Side-chain swaps in an antibody Fv against a Flexivirga FAD-binding protein

An arginine on an exposed strand, met by a cluster of antibody aspartates, marks this site on the FAD-binding FR-type domain-containing protein from Flexivirga. The target sequence may be just one domain of that protein. All structures and binding effects described here come from computation, not experiment.

Target: MTADAQTTLSVTVEPQGLLSRLGAQPVVRVDSREHPARWGEPVTLAVQPGDHRAKAFYRYRGSKREIAPAGRTIAVGAGEHVRLVARVDGDDGAPTLRRV

Starting Fv: VH: QVQLQQSDAELVKPGASVKISCKASGYTFDYGLMHWVKQKPEQGLEWIGYIDMDFGFIKYNEKFKGKATLTADKSSSTAYMQLNSLTSEDSAVYFCKMQEPEYWGQGTTLTVSS VL: DIVMTQSQKFMSTSLGNRVSVTCKASQNVYGAVAWFQQKPGQSPKTLIYSASKRQSGVPDRFTGSGSGTDFTLTINNVQSEDLAEYFCQQYANGRYTFGGGTKLEIK

Numbering is sequential along each chain. Antibody residues are labelled heavy-chain or light-chain, and all others are the target's. The arginine is Arg53, paired with heavy-chain Asp30, Asp52 and Asp54. Nearby, Asp51 meets heavy-chain Tyr50 and Lys59. Each mutant is made from and compared with the working design, the best so far.

(1) The swaps are heavy-chain L33F and F57A and light-chain N93T. The old side chains respectively graze Thr73, rest on Arg72 and graze Gly50. Predicted affinity is higher, and this becomes the working design. Heavy-chain Phe33 packs against Asp51, His52, Arg53 and Thr73, while heavy-chain Ala57 meets Thr73. The ring probably fills space that leucine leaves open, though its share of the gain is not isolated.

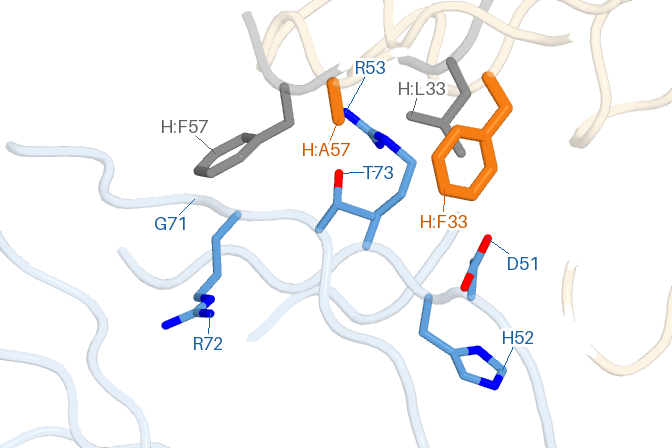
Heavy-chain L33F and F57A near Asp51, His52, Arg53 and Thr73, with old side chains gray, new ones orange and target residues blue. In every panel, a dashed line is a polar contact in that particular model; the text counts only contacts that most of the models share.

(2) Heavy-chain F29L and G32P replace a CDR-H1 ring now lying on Arg29 and a glycine skimming Arg53. The mutant is predicted to bind far worse. No reliable complex emerges; proline may force an unsuitable loop shape.

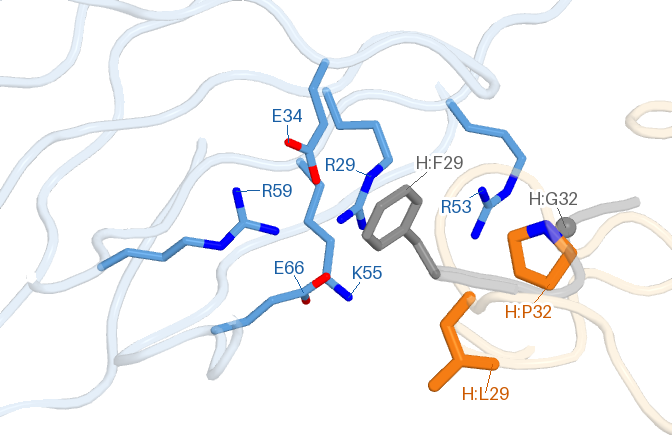
Heavy-chain F29L and G32P overlaid on the working design's pose, near Arg29 and Arg53.

(3) Heavy-chain F29E and D30E alter that same ring and an aspartate salt-bridged to Arg29, Arg53 and Lys55. The mutant scores above the working design and replaces it. Heavy-chain Glu29 pairs with Arg29, despite lying near Glu66. Heavy-chain Glu30 keeps the aspartate's bridges without its closeness to Glu66. Long acidic side chains appear to suit this basic patch.

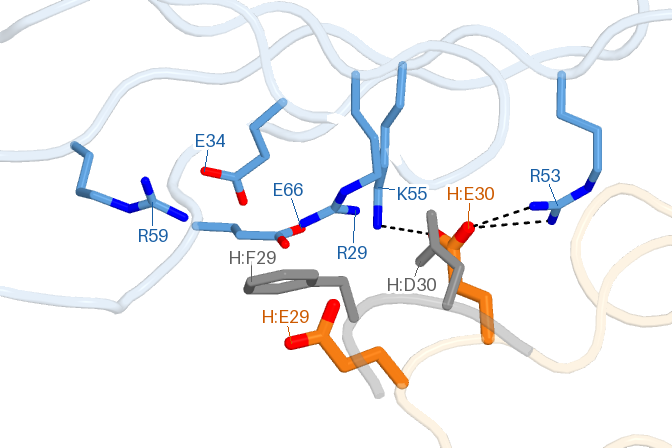
Heavy-chain F29E and D30E with Arg29, Arg53, Lys55 and Glu66.

(4) Heavy-chain F55L changes a ring covering Arg53, Gly71 and Arg72; light-chain Y30T changes one against Asp4, Pro49 and Ala78. Predicted affinity is much lower. The leucine loses Arg53, the threonine keeps only Ala78, and heavy-chain Asp52 loses its hydrogen bond to Thr73. Both smaller side chains cover less surface, which may explain the drop.

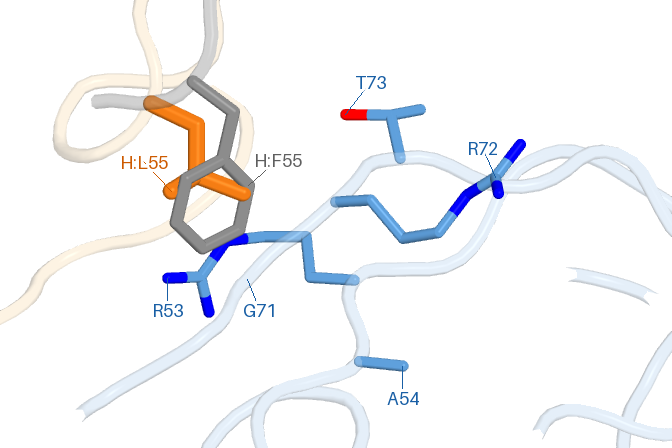
Heavy-chain F55L with Arg53, Gly71 and Arg72.

(5) Heavy-chain E30Y, G32R and Y50P replace the glutamate at the basic patch, the glycine beside Arg53 and the tyrosine hydrogen-bonded to Asp51. This mutant scores far below the working design. Its placement is uncertain, but lost polar partners and a new positive charge near Arg53 are plausible causes.

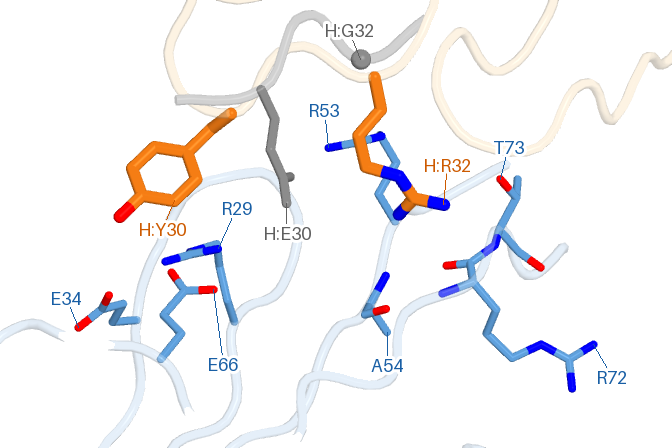
Heavy-chain E30Y and G32R overlaid on the working design's pose, near Arg29 and Arg53.

(6) Heavy-chain E29K reverses the charge paired with Arg29, and light-chain G31K replaces a glycine brushing Thr2 and Gln48. Predicted affinity is lower. Heavy-chain Lys29 bridges to Glu34 and Glu66 but sits near Arg29 and Arg59, a mixed exchange. Light-chain Lys31 only grazes Gln48. Either swap could be responsible.

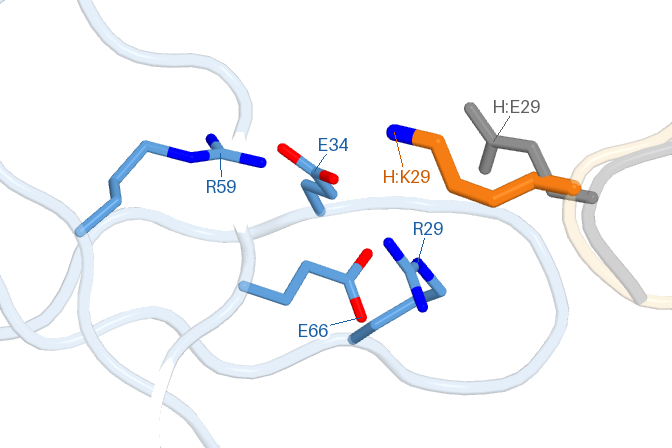
Heavy-chain E29K among Arg29, Glu34, Arg59 and Glu66.

(7) Heavy-chain E30T and F55Y change two partners of Arg53, while light-chain Q55F lies off the interface. The mutant is predicted to bind much worse. Heavy-chain Tyr55 preserves the ring's contacts, but heavy-chain Thr30 merely brushes Arg53. The lost salt bridges are the likeliest cause.

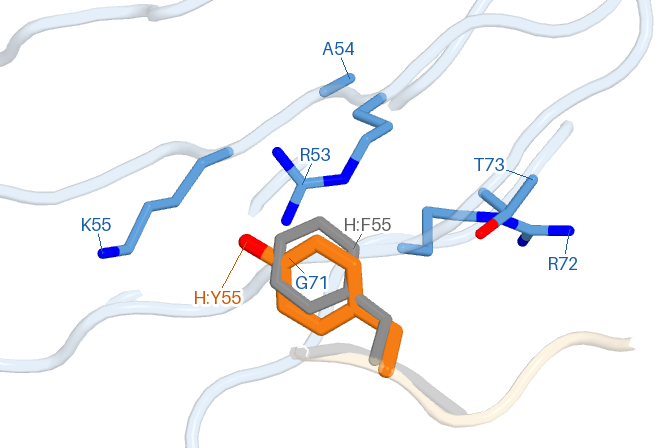
Heavy-chain F55Y with Arg53, Gly71 and Arg72.

(8) Light-chain Y91G removes a CDR-L3 ring in marginal contact with Pro49. Predicted affinity is essentially unchanged, and the swap is not kept. Neighbouring light-chain Ala92 gains a backbone hydrogen bond with Gly50. The ring seems to contribute little.

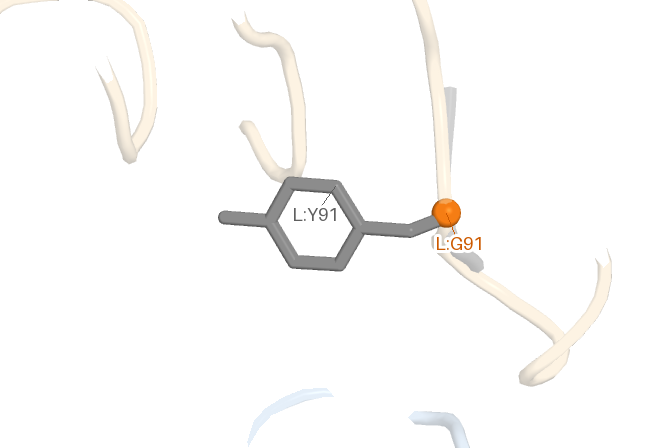
Light-chain Y91G, with no target residue close enough to draw.

(9) Heavy-chain F33I and D52F replace the ring over Asp51 to Arg53 and the aspartate bonded to Arg53 and Thr73; light-chain S52E alters a residue without steady contact. The mutant scores far below the working design. No dependable binding mode is found, perhaps because Arg53 loses both a ring and a countercharge.

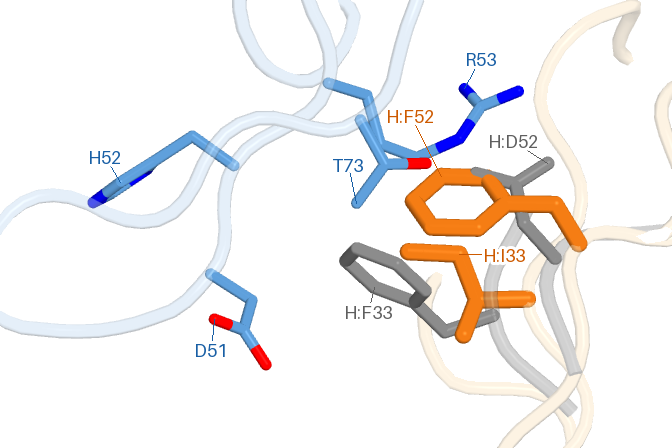
Heavy-chain F33I and D52F overlaid on the working design's pose, near Arg53 and Thr73.

(10) Heavy-chain F33Y adds a hydroxyl to that ring, and light-chain G31Y enlarges the glycine near Thr2 and Gln48. Predicted affinity is far lower. Light-chain Tyr31 reaches Thr2, but heavy-chain Tyr33 loses Asp51 and His52. The hydroxyl may not fit, although the light-chain swap could also contribute.

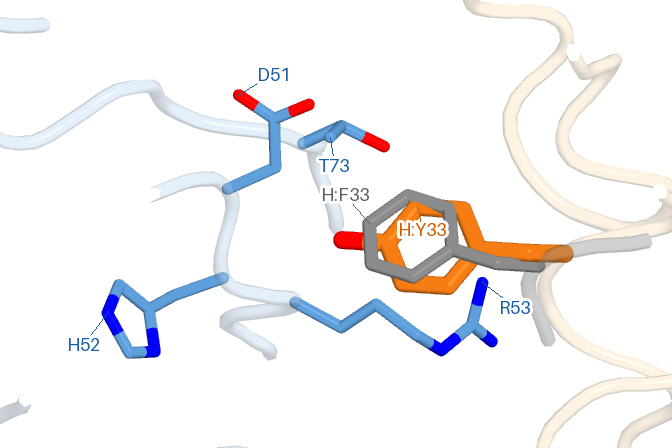
Heavy-chain F33Y with Asp51, His52, Arg53 and Thr73.

(11) Heavy-chain F33N alone replaces the ring against Asp51, His52, Arg53 and Thr73. The mutant is predicted to bind far worse, and it cannot be placed with confidence. This single swap implicates the position directly: a small polar amide probably cannot supply the ring's broad packing.

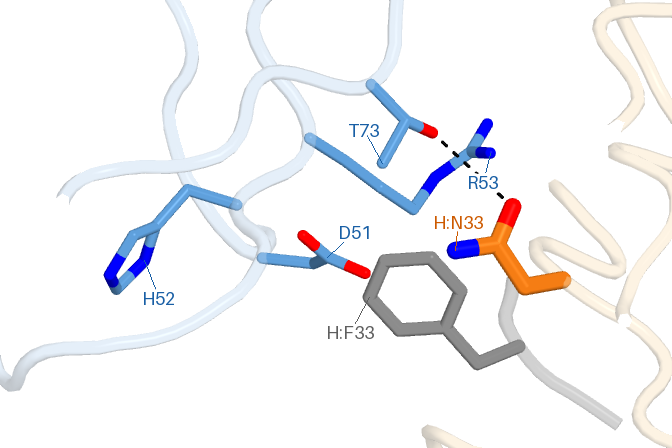
Heavy-chain F33N near Asp51, His52, Arg53 and Thr73.

(12) Light-chain S50N alters a CDR-L2 serine skimming Thr2 and Gln48. The mutant scores about level with the working design, which stays. The asparagine only grazes Gln48. Backbone hydrogen bonds appear from light-chain Ala32 to Gln48 and light-chain Ala92 to Gly50, with no evident net benefit.

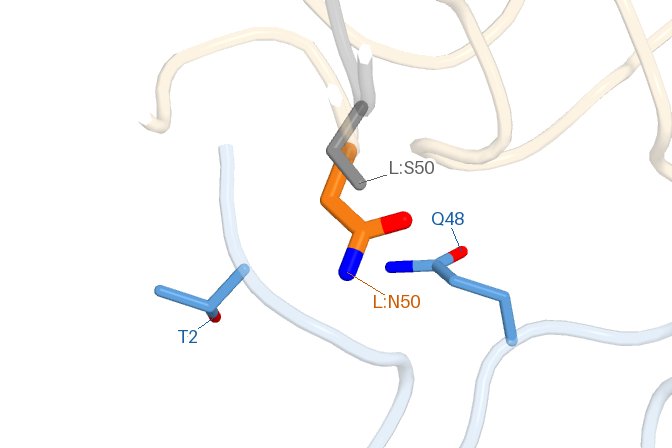
Light-chain S50N with Thr2 and Gln48.

(13) Heavy-chain E29K again replaces the partner of Arg29, now with light-chain G31N near Gln48 and light-chain K53T off the interface. Predicted affinity holds about steady, and none of the swaps is kept. The lysine makes the same mixed contacts as in mutant 6, while light-chain Asn31 hydrogen-bonds to Gln48. Either the charge reversal costs little or the other swaps offset it.

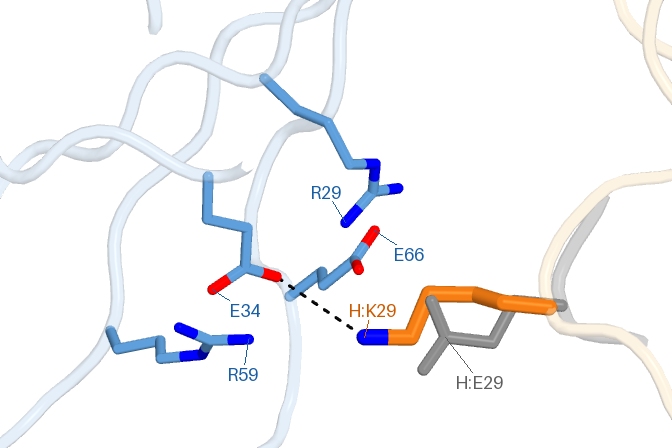
Heavy-chain E29K among Arg29, Glu34, Arg59 and Glu66.

(14) Heavy-chain G32W, D52H and K59N replace the glycine beside Arg53, an aspartate bridging to Arg53 and the lysine bridging to Asp51. Predicted affinity is much lower. With no trustworthy complex to inspect, lost charge pairing and crowding by tryptophan remain conjectures.

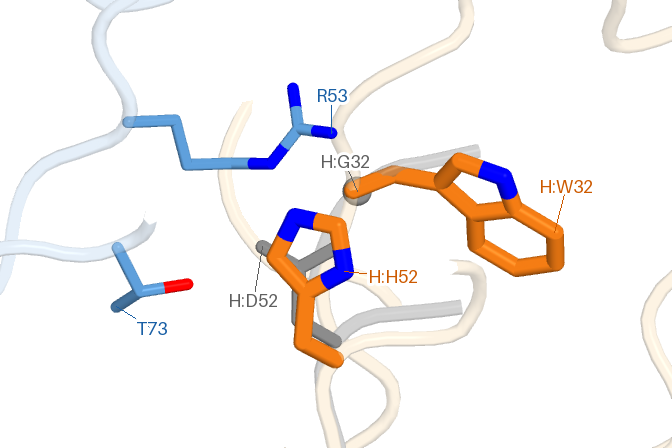
Heavy-chain D52H and G32W overlaid on the working design's pose, near Arg53 and Thr73.

(15) Heavy-chain F55E replaces the ring on Arg53, Gly71 and Arg72, while light-chain A32V and S50Q enlarge residues grazing Gln48. The mutant scores far below the working design and settles into no clear position. Even beside arginines, an acid may be a poor substitute for a flat ring, though the swaps cannot be separated.

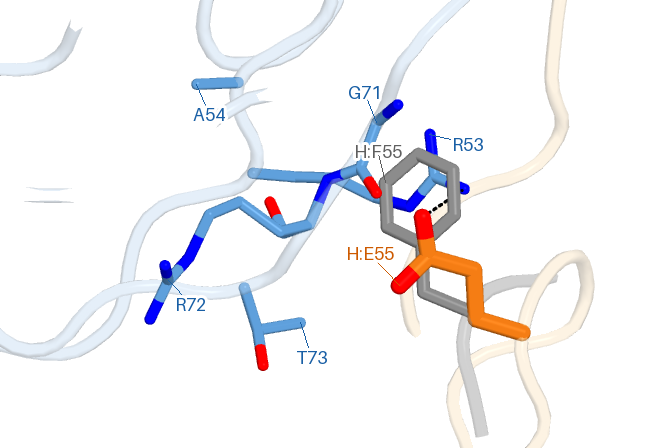
Heavy-chain F55E near Arg53, Gly71 and Arg72.

(16) Heavy-chain E30R reverses the charge facing Arg29, Arg53 and Lys55, and light-chain G31S and A32G alter residues brushing Gln48. The mutant is predicted to bind much worse. The light-chain contacts stay faint, while heavy-chain Arg30 loses the bridges and lies against Arg29. Lost pairing and added repulsion probably dominate.

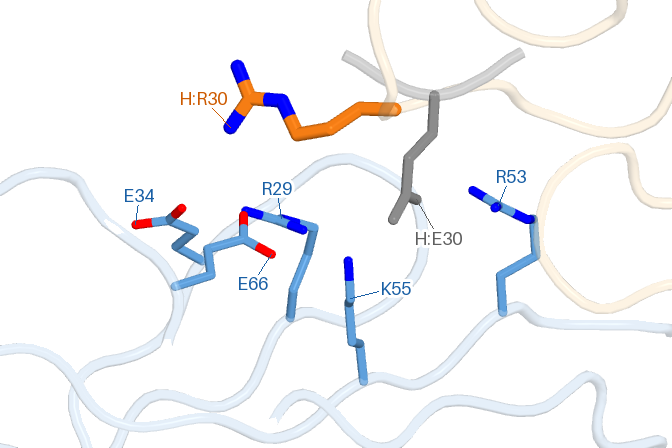
Heavy-chain E30R with Arg29, Arg53 and Lys55.

(17) Light-chain Y30E replaces the CDR-L1 ring against Asp4, Pro49 and Ala78. Predicted affinity is higher, and the swap is kept. The glutamate packs against Gln6, Pro49 and Ala78 and hydrogen-bonds to Thr7 and the Gly79 backbone. The backbones of light-chain Gly31 and Ala32 also bond to Gln48. Unlike the threonine in mutant 4, glutamate seems long enough to preserve packing while reaching new polar partners.

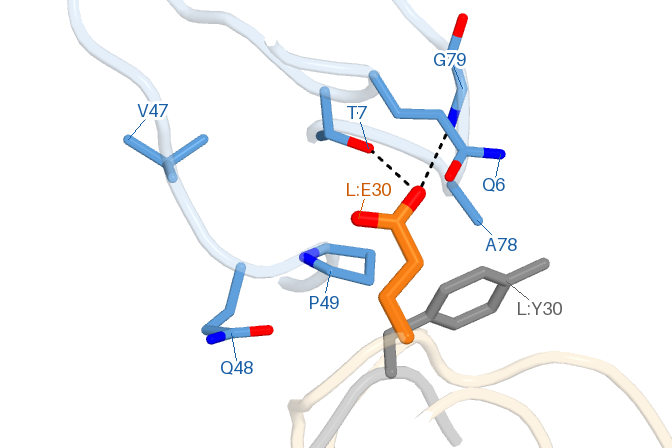
Light-chain Y30E with Gln6, Thr7, Pro49, Ala78 and Gly79.

Mutant 17 is the best design overall, with a confidently modelled interface and predicted affinity far above that of the starting Fv. It carries heavy-chain F29E, D30E, L33F and F57A and light-chain Y30E and N93T.

Final Fv: VH: QVQLQQSDAELVKPGASVKISCKASGYTEEYGFMHWVKQKPEQGLEWIGYIDMDFGAIKYNEKFKGKATLTADKSSSTAYMQLNSLTSEDSAVYFCKMQEPEYWGQGTTLTVSS VL: DIVMTQSQKFMSTSLGNRVSVTCKASQNVEGAVAWFQQKPGQSPKTLIYSASKRQSGVPDRFTGSGSGTDFTLTINNVQSEDLAEYFCQQYATGRYTFGGGTKLEIK

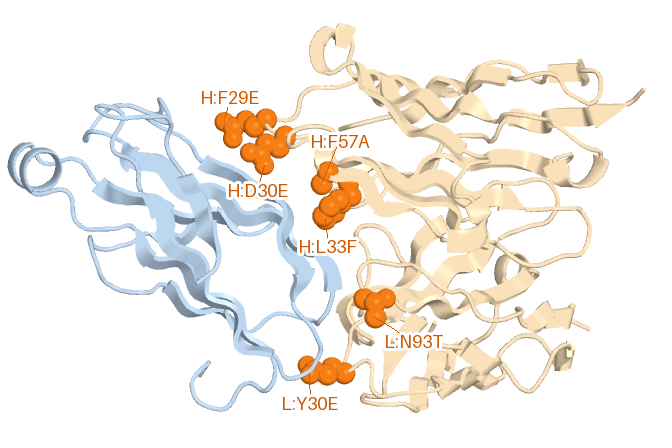
The final complex, with the target pale blue, the Fv pale orange and side chains that differ from the start as orange spheres.

The predictions favor surrounding Arg53 with acids and aromatic rings. Heavy-chain Glu30 spans Arg29, Arg53 and Lys55, while heavy-chain Asp52 and Asp54 pair with Arg53. Phenylalanine is preferred at heavy-chain 33, the clearest requirement, and probably at heavy-chain 55. Heavy-chain Tyr50 and Lys59 supply a hydrogen bond and a countercharge to Asp51, though neither is tested alone. At light-chain 30, glutamate is favored for reaching Thr7 and Gly79.

Heavy-chain 29 is less constrained, and its bridge to Arg29 is absent from the final model. Light-chain 50 and 91 each tolerate a swap. The predictions argue against a small polar residue at heavy-chain 33. On the evidence of combined swaps, they also disfavor neutral or basic residues at heavy-chain 30, losing the acid at heavy-chain 52 or the ring at heavy-chain 55, and proline or bulky side chains at heavy-chain 32.